A tyrosine on one of the target's helices is the landmark of this site: in the starting model, the nanobody reaches it with CDR1, CDR2, CDR3 and the framework. The target is a carboxymuconolactone decarboxylase family protein from Senegalimassilia, possibly just one domain of it. All structures and binding changes here are computed, and none has been confirmed by measurement.

Target sequence: MAGHAFRLPGHRRVPRHAARCAKLRQRELVTFCYIAAQGGCDAQAKAHVAANLSVGNTKELLVAAVSSDLPFIGYPRTLNALAAIEDASK

Starting nanobody (VHH): QVQLVESGGGLVQAGGSLRLSCAASGSGASGLTYGWYRQAPGKQRDFLAVITVSGLAAYADSVKGRFTISRDNAKNTAYLQMNSLKVEDTAVYYCAASTRSDPYNPYWGQGTQVTVSS

Modelled complex:
Amino acid sequence: MAGHAFRLPGHRRVPRHAARCAKLRQRELVTFCYIAAQGGCDAQAKAHVAANLSVGNTKELLVAAVSSDLPFIGYPRTLNALAAIEDASK
Amino acid sequence: QVQLVESGGGLVQAGGSLRLSCAASGSGASGLTYGWYRQAPGKQRDFLAVITVSGLAAYADSVKGRFTISRDNAKNTAYLQMNSLKVEDTAVYYCAASTRSDPYNPYWGQGTQVTVSS
């Protein structure tokens, strides 16, 4: 499922702190995408949106990730994922 | 029971634009979420876009940047603005709608034909 997980650019000068933060952001994004694809886990999806926001991922990034999965996960799972993003961003 | 009626399909040249409408009527027609699908002959139905009640939208990569889903809650109507149309966009376009609480049982329209000629 995580075949569209975001890869960091090949930037050789990323500081150690920035590299760790990028790893956390990537891990949280992939986890949200996995939960969204499973479906039926609205509370978990909302919690993982909050986790994504706390590590510096944006609402726009989460919507883009859901959009990339859209043809594969279908209408109900996409709707539930967007609803989770809305609820957690309030 | 909700009924969905798509309109706005037709014949258009490549590079052109069309706006599809999906009008919801009947008991429960307010407060729906909407999605658009299309199906070309001999192919599986493709999910294209969805919009929540508050207006948050997501798009398949194949149409992102060219298609825009929107809604008019006062009219219980969703729209699909299709720009920069390609021959590959030729299909029957279907509207789906559901309540937030029951997304697995959407209502479907009968579809509207879009034909893009080169």

Numbering runs sequentially along each chain and follows no antibody scheme. The tyrosine is target Tyr75, met by binder Thr33, Phe47, Val50 and Ser98. Next door, target Pro76 lies against binder Pro103 and Tyr104. CDR2 covers a helical face that includes target Val63, Ser67, Leu82 and Glu86, while binder Arg100 pairs with target Asp87. Each mutant carries one substitution in the binder and is compared with the incumbent, the best design so far.

S54E is flagged for a predicted loss of affinity. Binder Ser54, in CDR2, hydrogen-bonds to target Glu86. Glutamate replaces that small hydroxyl donor with a negative charge near another negative charge, which could be the cost, but the mutant has no reliable pose in which to check. The starting design remains the incumbent.

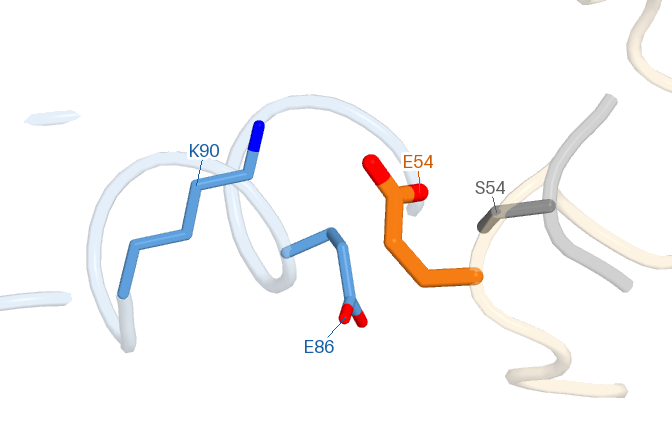
S54E near target Glu86 and Lys90, with the old side chain gray, the new one orange and target residues blue. Only one of the repeated predictions is pictured each time, with dashes for its possible hydrogen bonds; the description keeps to bonds found in a majority of the models.

According to the prediction, L56H makes the binder far worse at holding the target. Binder Leu56, also in CDR2, rests against target Val63, Leu82 and Glu86. The histidine mutant cannot be placed with confidence. A flat, polar ring is plausibly a poor stand-in for an aliphatic side chain on this largely hydrophobic patch.

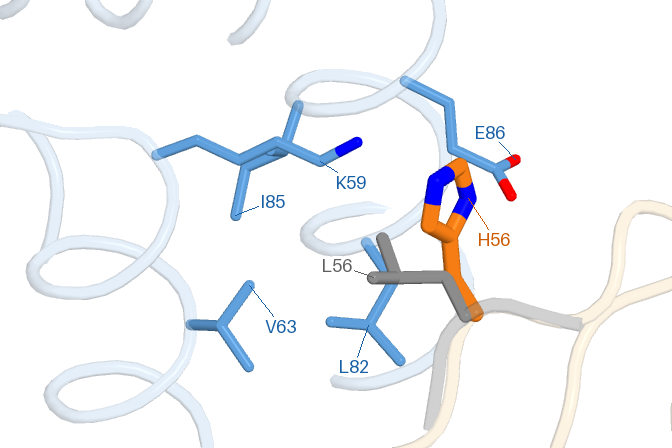
L56H, overlaid on the earlier design's pose, with target Val63, Leu82, Ile85 and Glu86.

With Y104I, the binder is expected to grip the target far less well. Binder Tyr104, in CDR3, lies against target Pro76, and aromatic rings are good partners for proline rings. Isoleucine keeps the hydrophobicity but lacks the flat face. That is my guess at the cause, since no dependable binding mode emerges.

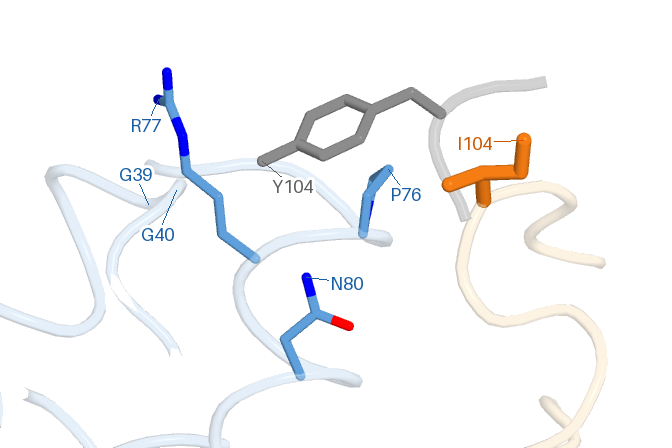
Y104I with target Pro76, Arg77 and Asn80.

A58I against the incumbent gives a large predicted advantage to the incumbent. Binder Ala58, in CDR2, puts just a methyl group against target Ser67 and Leu82. The mutant's placement is uncertain, but a bulky side chain branching right beside the backbone may simply not fit where the two proteins come so close.

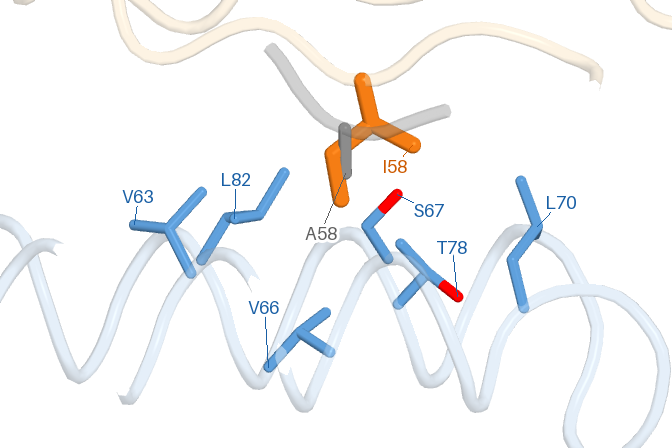
A58I with target Val63, Ser67, Leu70 and Leu82.

A58L draws a flag for a large predicted affinity loss. Leucine branches one carbon farther out than isoleucine, yet it too leaves no trustworthy model of the contact with target Ser67 and Leu82. Two shapes with the same result point to volume as the likely problem, so Ala58 stays.

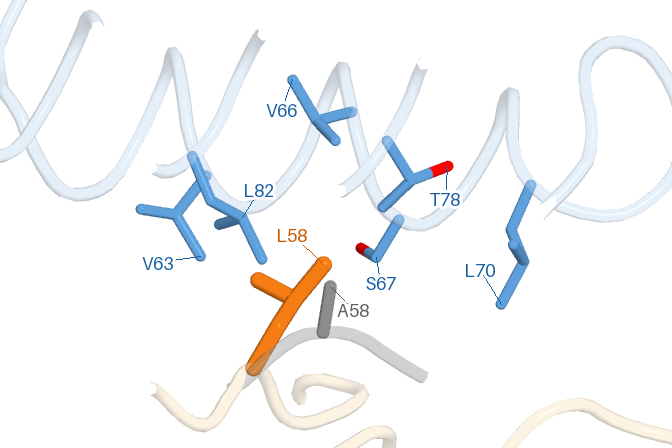
A58L with target Ser67, Leu70, Thr78 and Leu82.

The prediction has L56F making the binder much worse at holding the target. Phenylalanine is thoroughly hydrophobic, but the fit that leucine had with target Val63, Leu82 and Glu86 gives way to an uncertain pose. Polarity alone therefore cannot account for both substitutions at 56. More likely, rigid rings suit this patch badly.

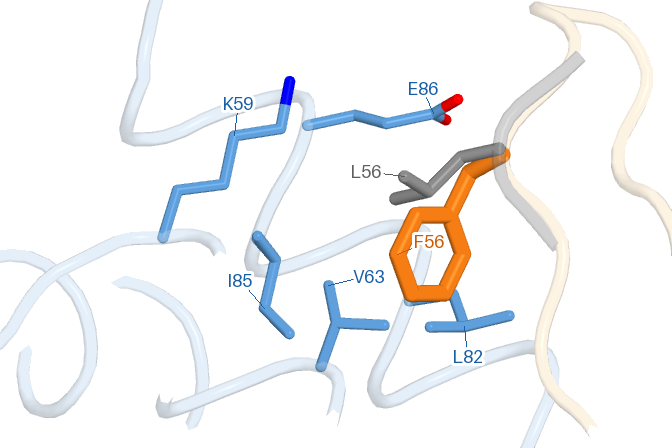
L56F, superimposed on the earlier design's pose, with target Val63, Leu82, Ile85 and Glu86.

With Y34Q, the modelled grip on the target weakens. Binder Tyr34, in CDR1, only grazes target Tyr75, and the glutamine mutant yields no convincing complex. So little direct contact does not explain the loss. The ring may instead support the nanobody's own structure near the interface.

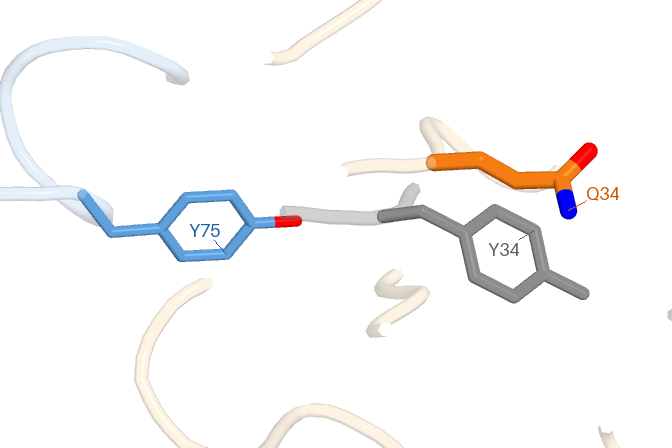
Y34Q with target Tyr75.

P103T versus the incumbent is a predicted tie. Binder Pro103, in CDR3, sits against target Pro76. Threonine keeps that contact, extends to target Leu79 and Asn80, and hydrogen-bonds to Asn80 and the Pro76 backbone. Elsewhere, binder Val50 picks up target Leu79 and binder Pro106 picks up target Tyr75. The extra contacts bring no clear gain, perhaps because giving up proline loosens the loop, and the substitution is not kept.

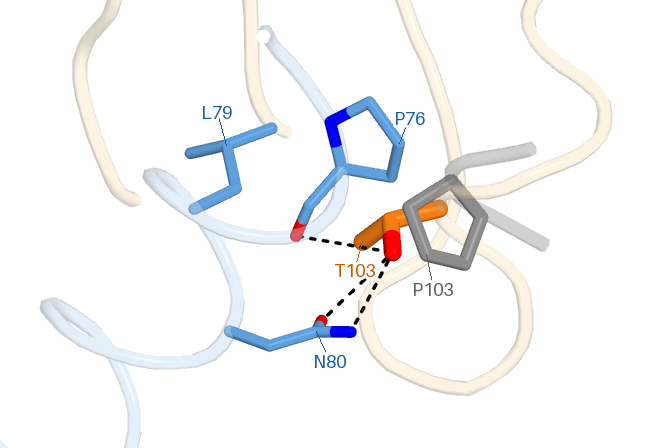
P103T with target Pro76, Leu79 and Asn80.

The flag on Y34R is a predicted drop in affinity. The original tyrosine hardly meets target Tyr75, and the arginine mutant has no well-defined pose. With glutamine and arginine both falling short, I suspect that a flexible polar chain cannot do the ring's structural job within the binder.

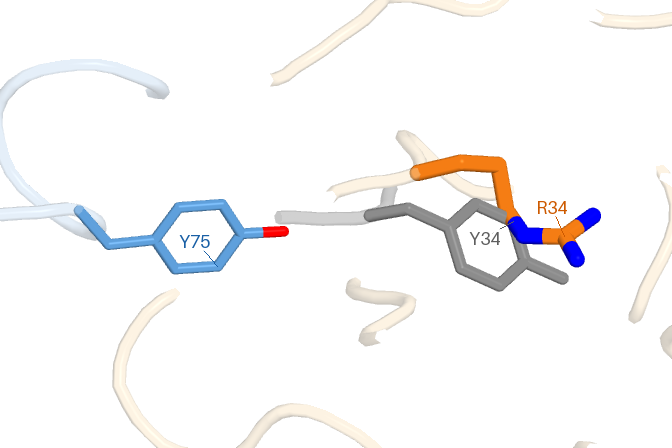
Y34R with target Tyr75.

By the prediction, G35R leaves the binder far worse at holding the target. Binder Gly35, in CDR1, is only marginally in contact with target Tyr75. Having no side chain, it may be what leaves room for that ring, and arginine would crowd the space with bulk and charge. The mutant's pose is too uncertain to confirm this.

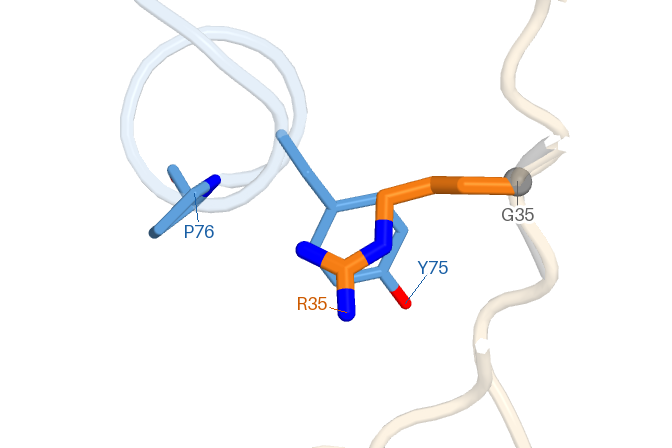
G35R, laid over the earlier design's pose, with target Tyr75 and Pro76.

With S98M, the binder is predicted to grip less well. Binder Ser98, in CDR3, both hydrogen-bonds to target Tyr75 and nestles against it. Methionine is longer and has no hydroxyl, so it probably sacrifices the polar contact and the close fit together. No credible pose is found for it.

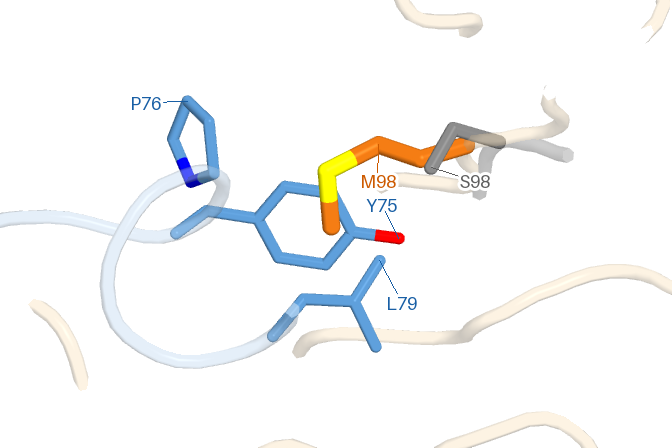
S98M, overlaid on the earlier design's pose, with target Tyr75, Pro76 and Leu79.

T33Q against the incumbent gives the predicted advantage to the mutant. Binder Thr33, in CDR1, hydrogen-bonds to target Tyr75 through both backbone and side chain, and touches target Leu79. Glutamine keeps the backbone bond and the Leu79 contact but drops the side-chain bond. Meanwhile, binder Val50 gains target Leu79 and binder Pro106 gains target Tyr75. The interface may settle more snugly, although the same two gains accompanied a tie in P103T, so they are not a full explanation. T33Q becomes the incumbent.

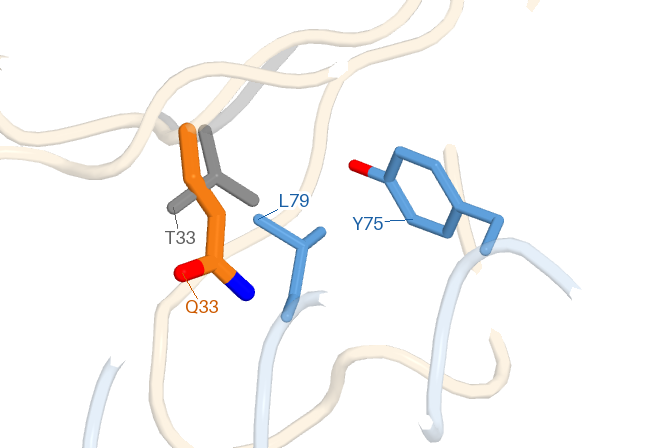
T33Q with target Tyr75 and Leu79.

S54E, now on the T33Q background, is flagged for a predicted affinity gain. Serine's hydrogen bond to target Glu86 goes, and binder Glu54 forms a salt bridge with target Lys90 while sitting close to the like charge of Glu86. This same substitution was predicted to hurt the starting design. One reading is that attraction and repulsion are finely balanced, and that Gln33 favors a pose in which the salt bridge pays off. The incumbent now carries T33Q and S54E.

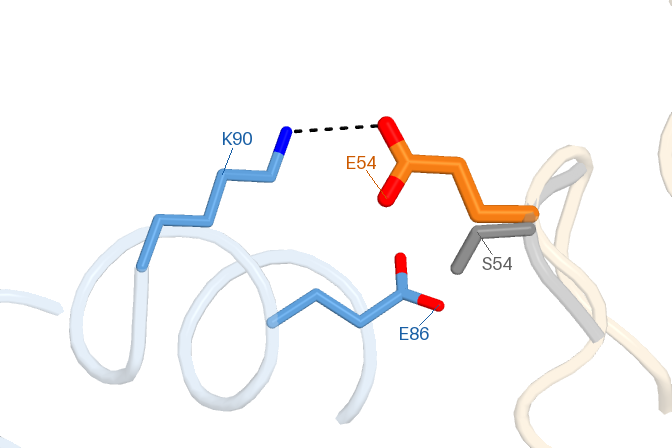
S54E on the T33Q background, with target Glu86 and Lys90.

According to the prediction, R100K makes the binder no better or worse at holding the target. Binder Arg100, in CDR3, forms a salt bridge with target Asp87, and lysine forms it too. Either positive group seems to serve, and with nothing clearly gained, arginine stays.

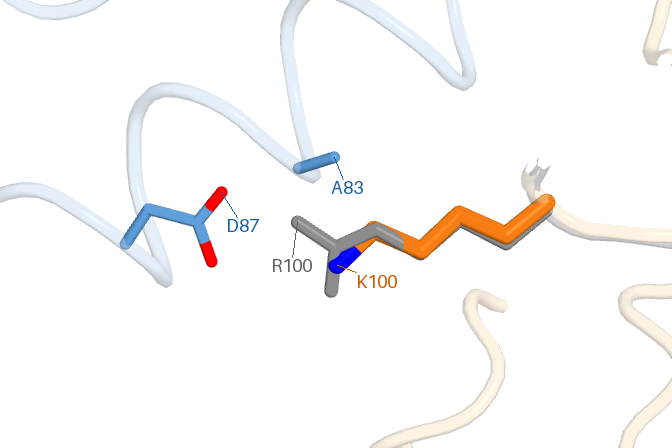
R100K with target Ala83 and Asp87.

With S98Y, the computed grip is far weaker. In the incumbent, binder Ser98 lies against target Tyr75 and hydrogen-bonds to it through backbone and side chain. Tyrosine does have a hydroxyl, but at the far end of a large ring, and this mutant cannot be docked with any certainty. Taken with S98M, that suggests the position needs to stay small.

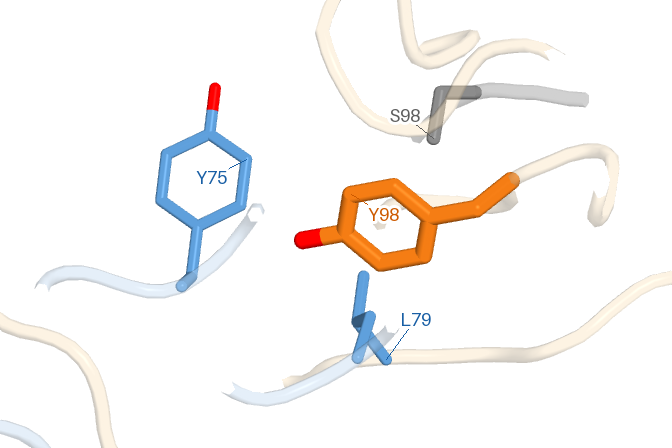
S98Y with target Tyr75 and Leu79.

P103I versus the incumbent goes to the incumbent on predicted binding. Isoleucine still touches target Pro76, as proline did, but binder Ala96 and Pro106 both lose their contact with target Tyr75. The cost seems to travel through CDR3. Proline may hold the loop in shape, and isoleucine cannot offer the hydrogen bonds with which threonine perhaps compensated.

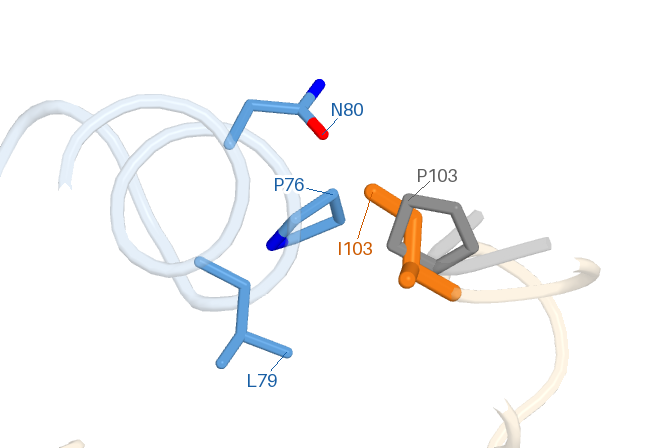
P103I with target Pro76, Leu79 and Asn80.

A97G is flagged as making little difference to predicted affinity. Binder Ala97, in CDR3, just brushes target Tyr75, and glycine does the same. The methyl group apparently contributes little to the interface, and the incumbent keeps its alanine.

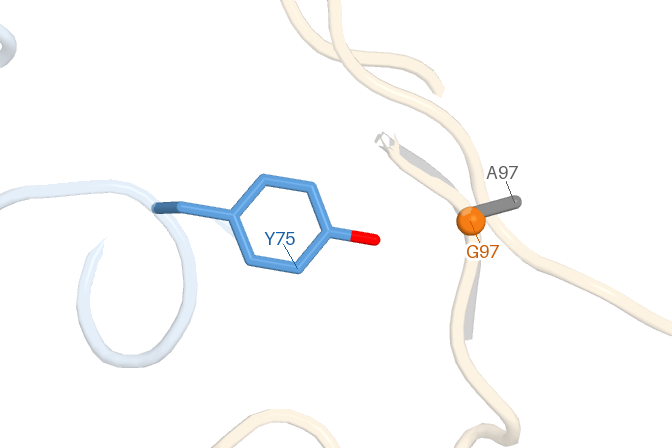
A97G with target Tyr75.

The prediction has V50T making the binder better at holding the target. Binder Val50, in CDR2, contacts target Tyr75, Thr78 and Leu79, whereas threonine retains only Leu79. The two side chains have nearly the same shape, with a hydroxyl replacing one methyl. That may ease crowding or suit the partly polar surroundings, but no new hydrogen bond to the target appears, and the contacts do not explain the gain. V50T is carried forward.

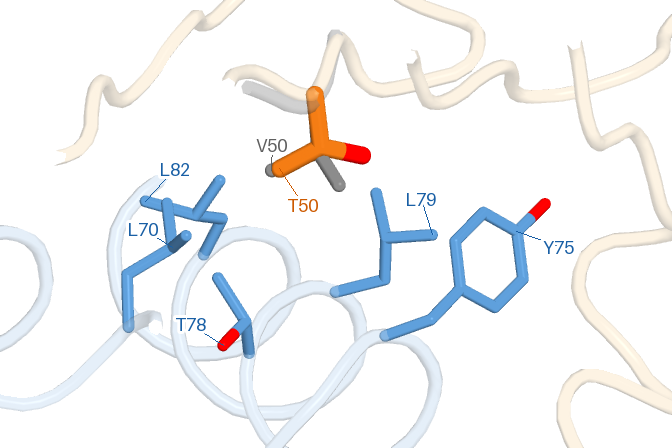
V50T with target Tyr75, Thr78 and Leu79.

The best design overall combines T33Q, V50T and S54E. It is predicted to bind far better than the starting nanobody, though its modelled interface is only moderately confident.

Final sequence: QVQLVESGGGLVQAGGSLRLSCAASGSGASGLQYGWYRQAPGKQRDFLATITVEGLAAYADSVKGRFTISRDNAKNTAYLQMNSLKVEDTAVYYCAASTRSDPYNPYWGQGTQVTVSS

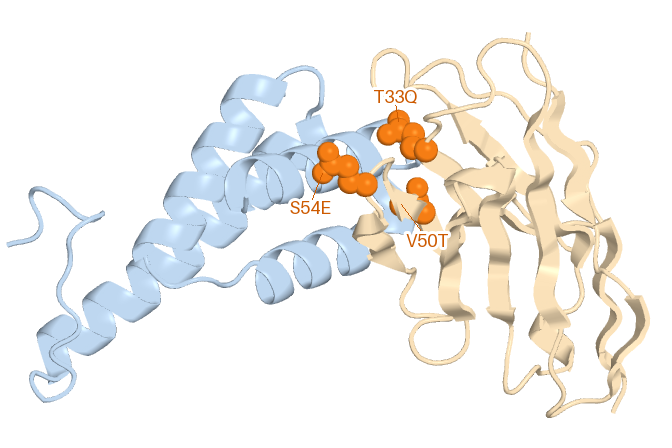
The whole final complex, with the target pale blue, the binder pale orange and the side chains that differ from the start as orange spheres.

What the predictions favor, above all, is a close fit around target Tyr75. In the final model, binder Tyr37, Phe47 and Pro106 lie against it, while Ser98 and the backbone of Gln33 supply hydrogen bonds. Keep the small serine at 98 and the glycine at 35, and keep Tyr34 despite its slight contact. Beside target Leu79, glutamine at 33 and threonine at 50 are preferred. Target Pro76 is best served by an aromatic ring at binder position 104 and proline at 103, where threonine is tolerated and isoleucine is not favored.

On the helical face around target Leu82, the predictions favor leucine at binder position 56 and alanine at 58, with Thr52 hydrogen-bonding to target Glu86 throughout from start to final design. At the charged edge, they favor arginine or lysine at 100 opposite target Asp87. Glutamate at 54 can reach target Lys90, but its predicted benefit appears only with Gln33 in place.

The main things to avoid are added bulk at 35, 58 and 98, rings at 56, and flexible polar replacements for the tyrosines' neighbor-supporting ring at 34, if that is indeed its role. Nor should a longer list of contacts be taken as progress, since the predictions here repeatedly favor a substitution that gives one up.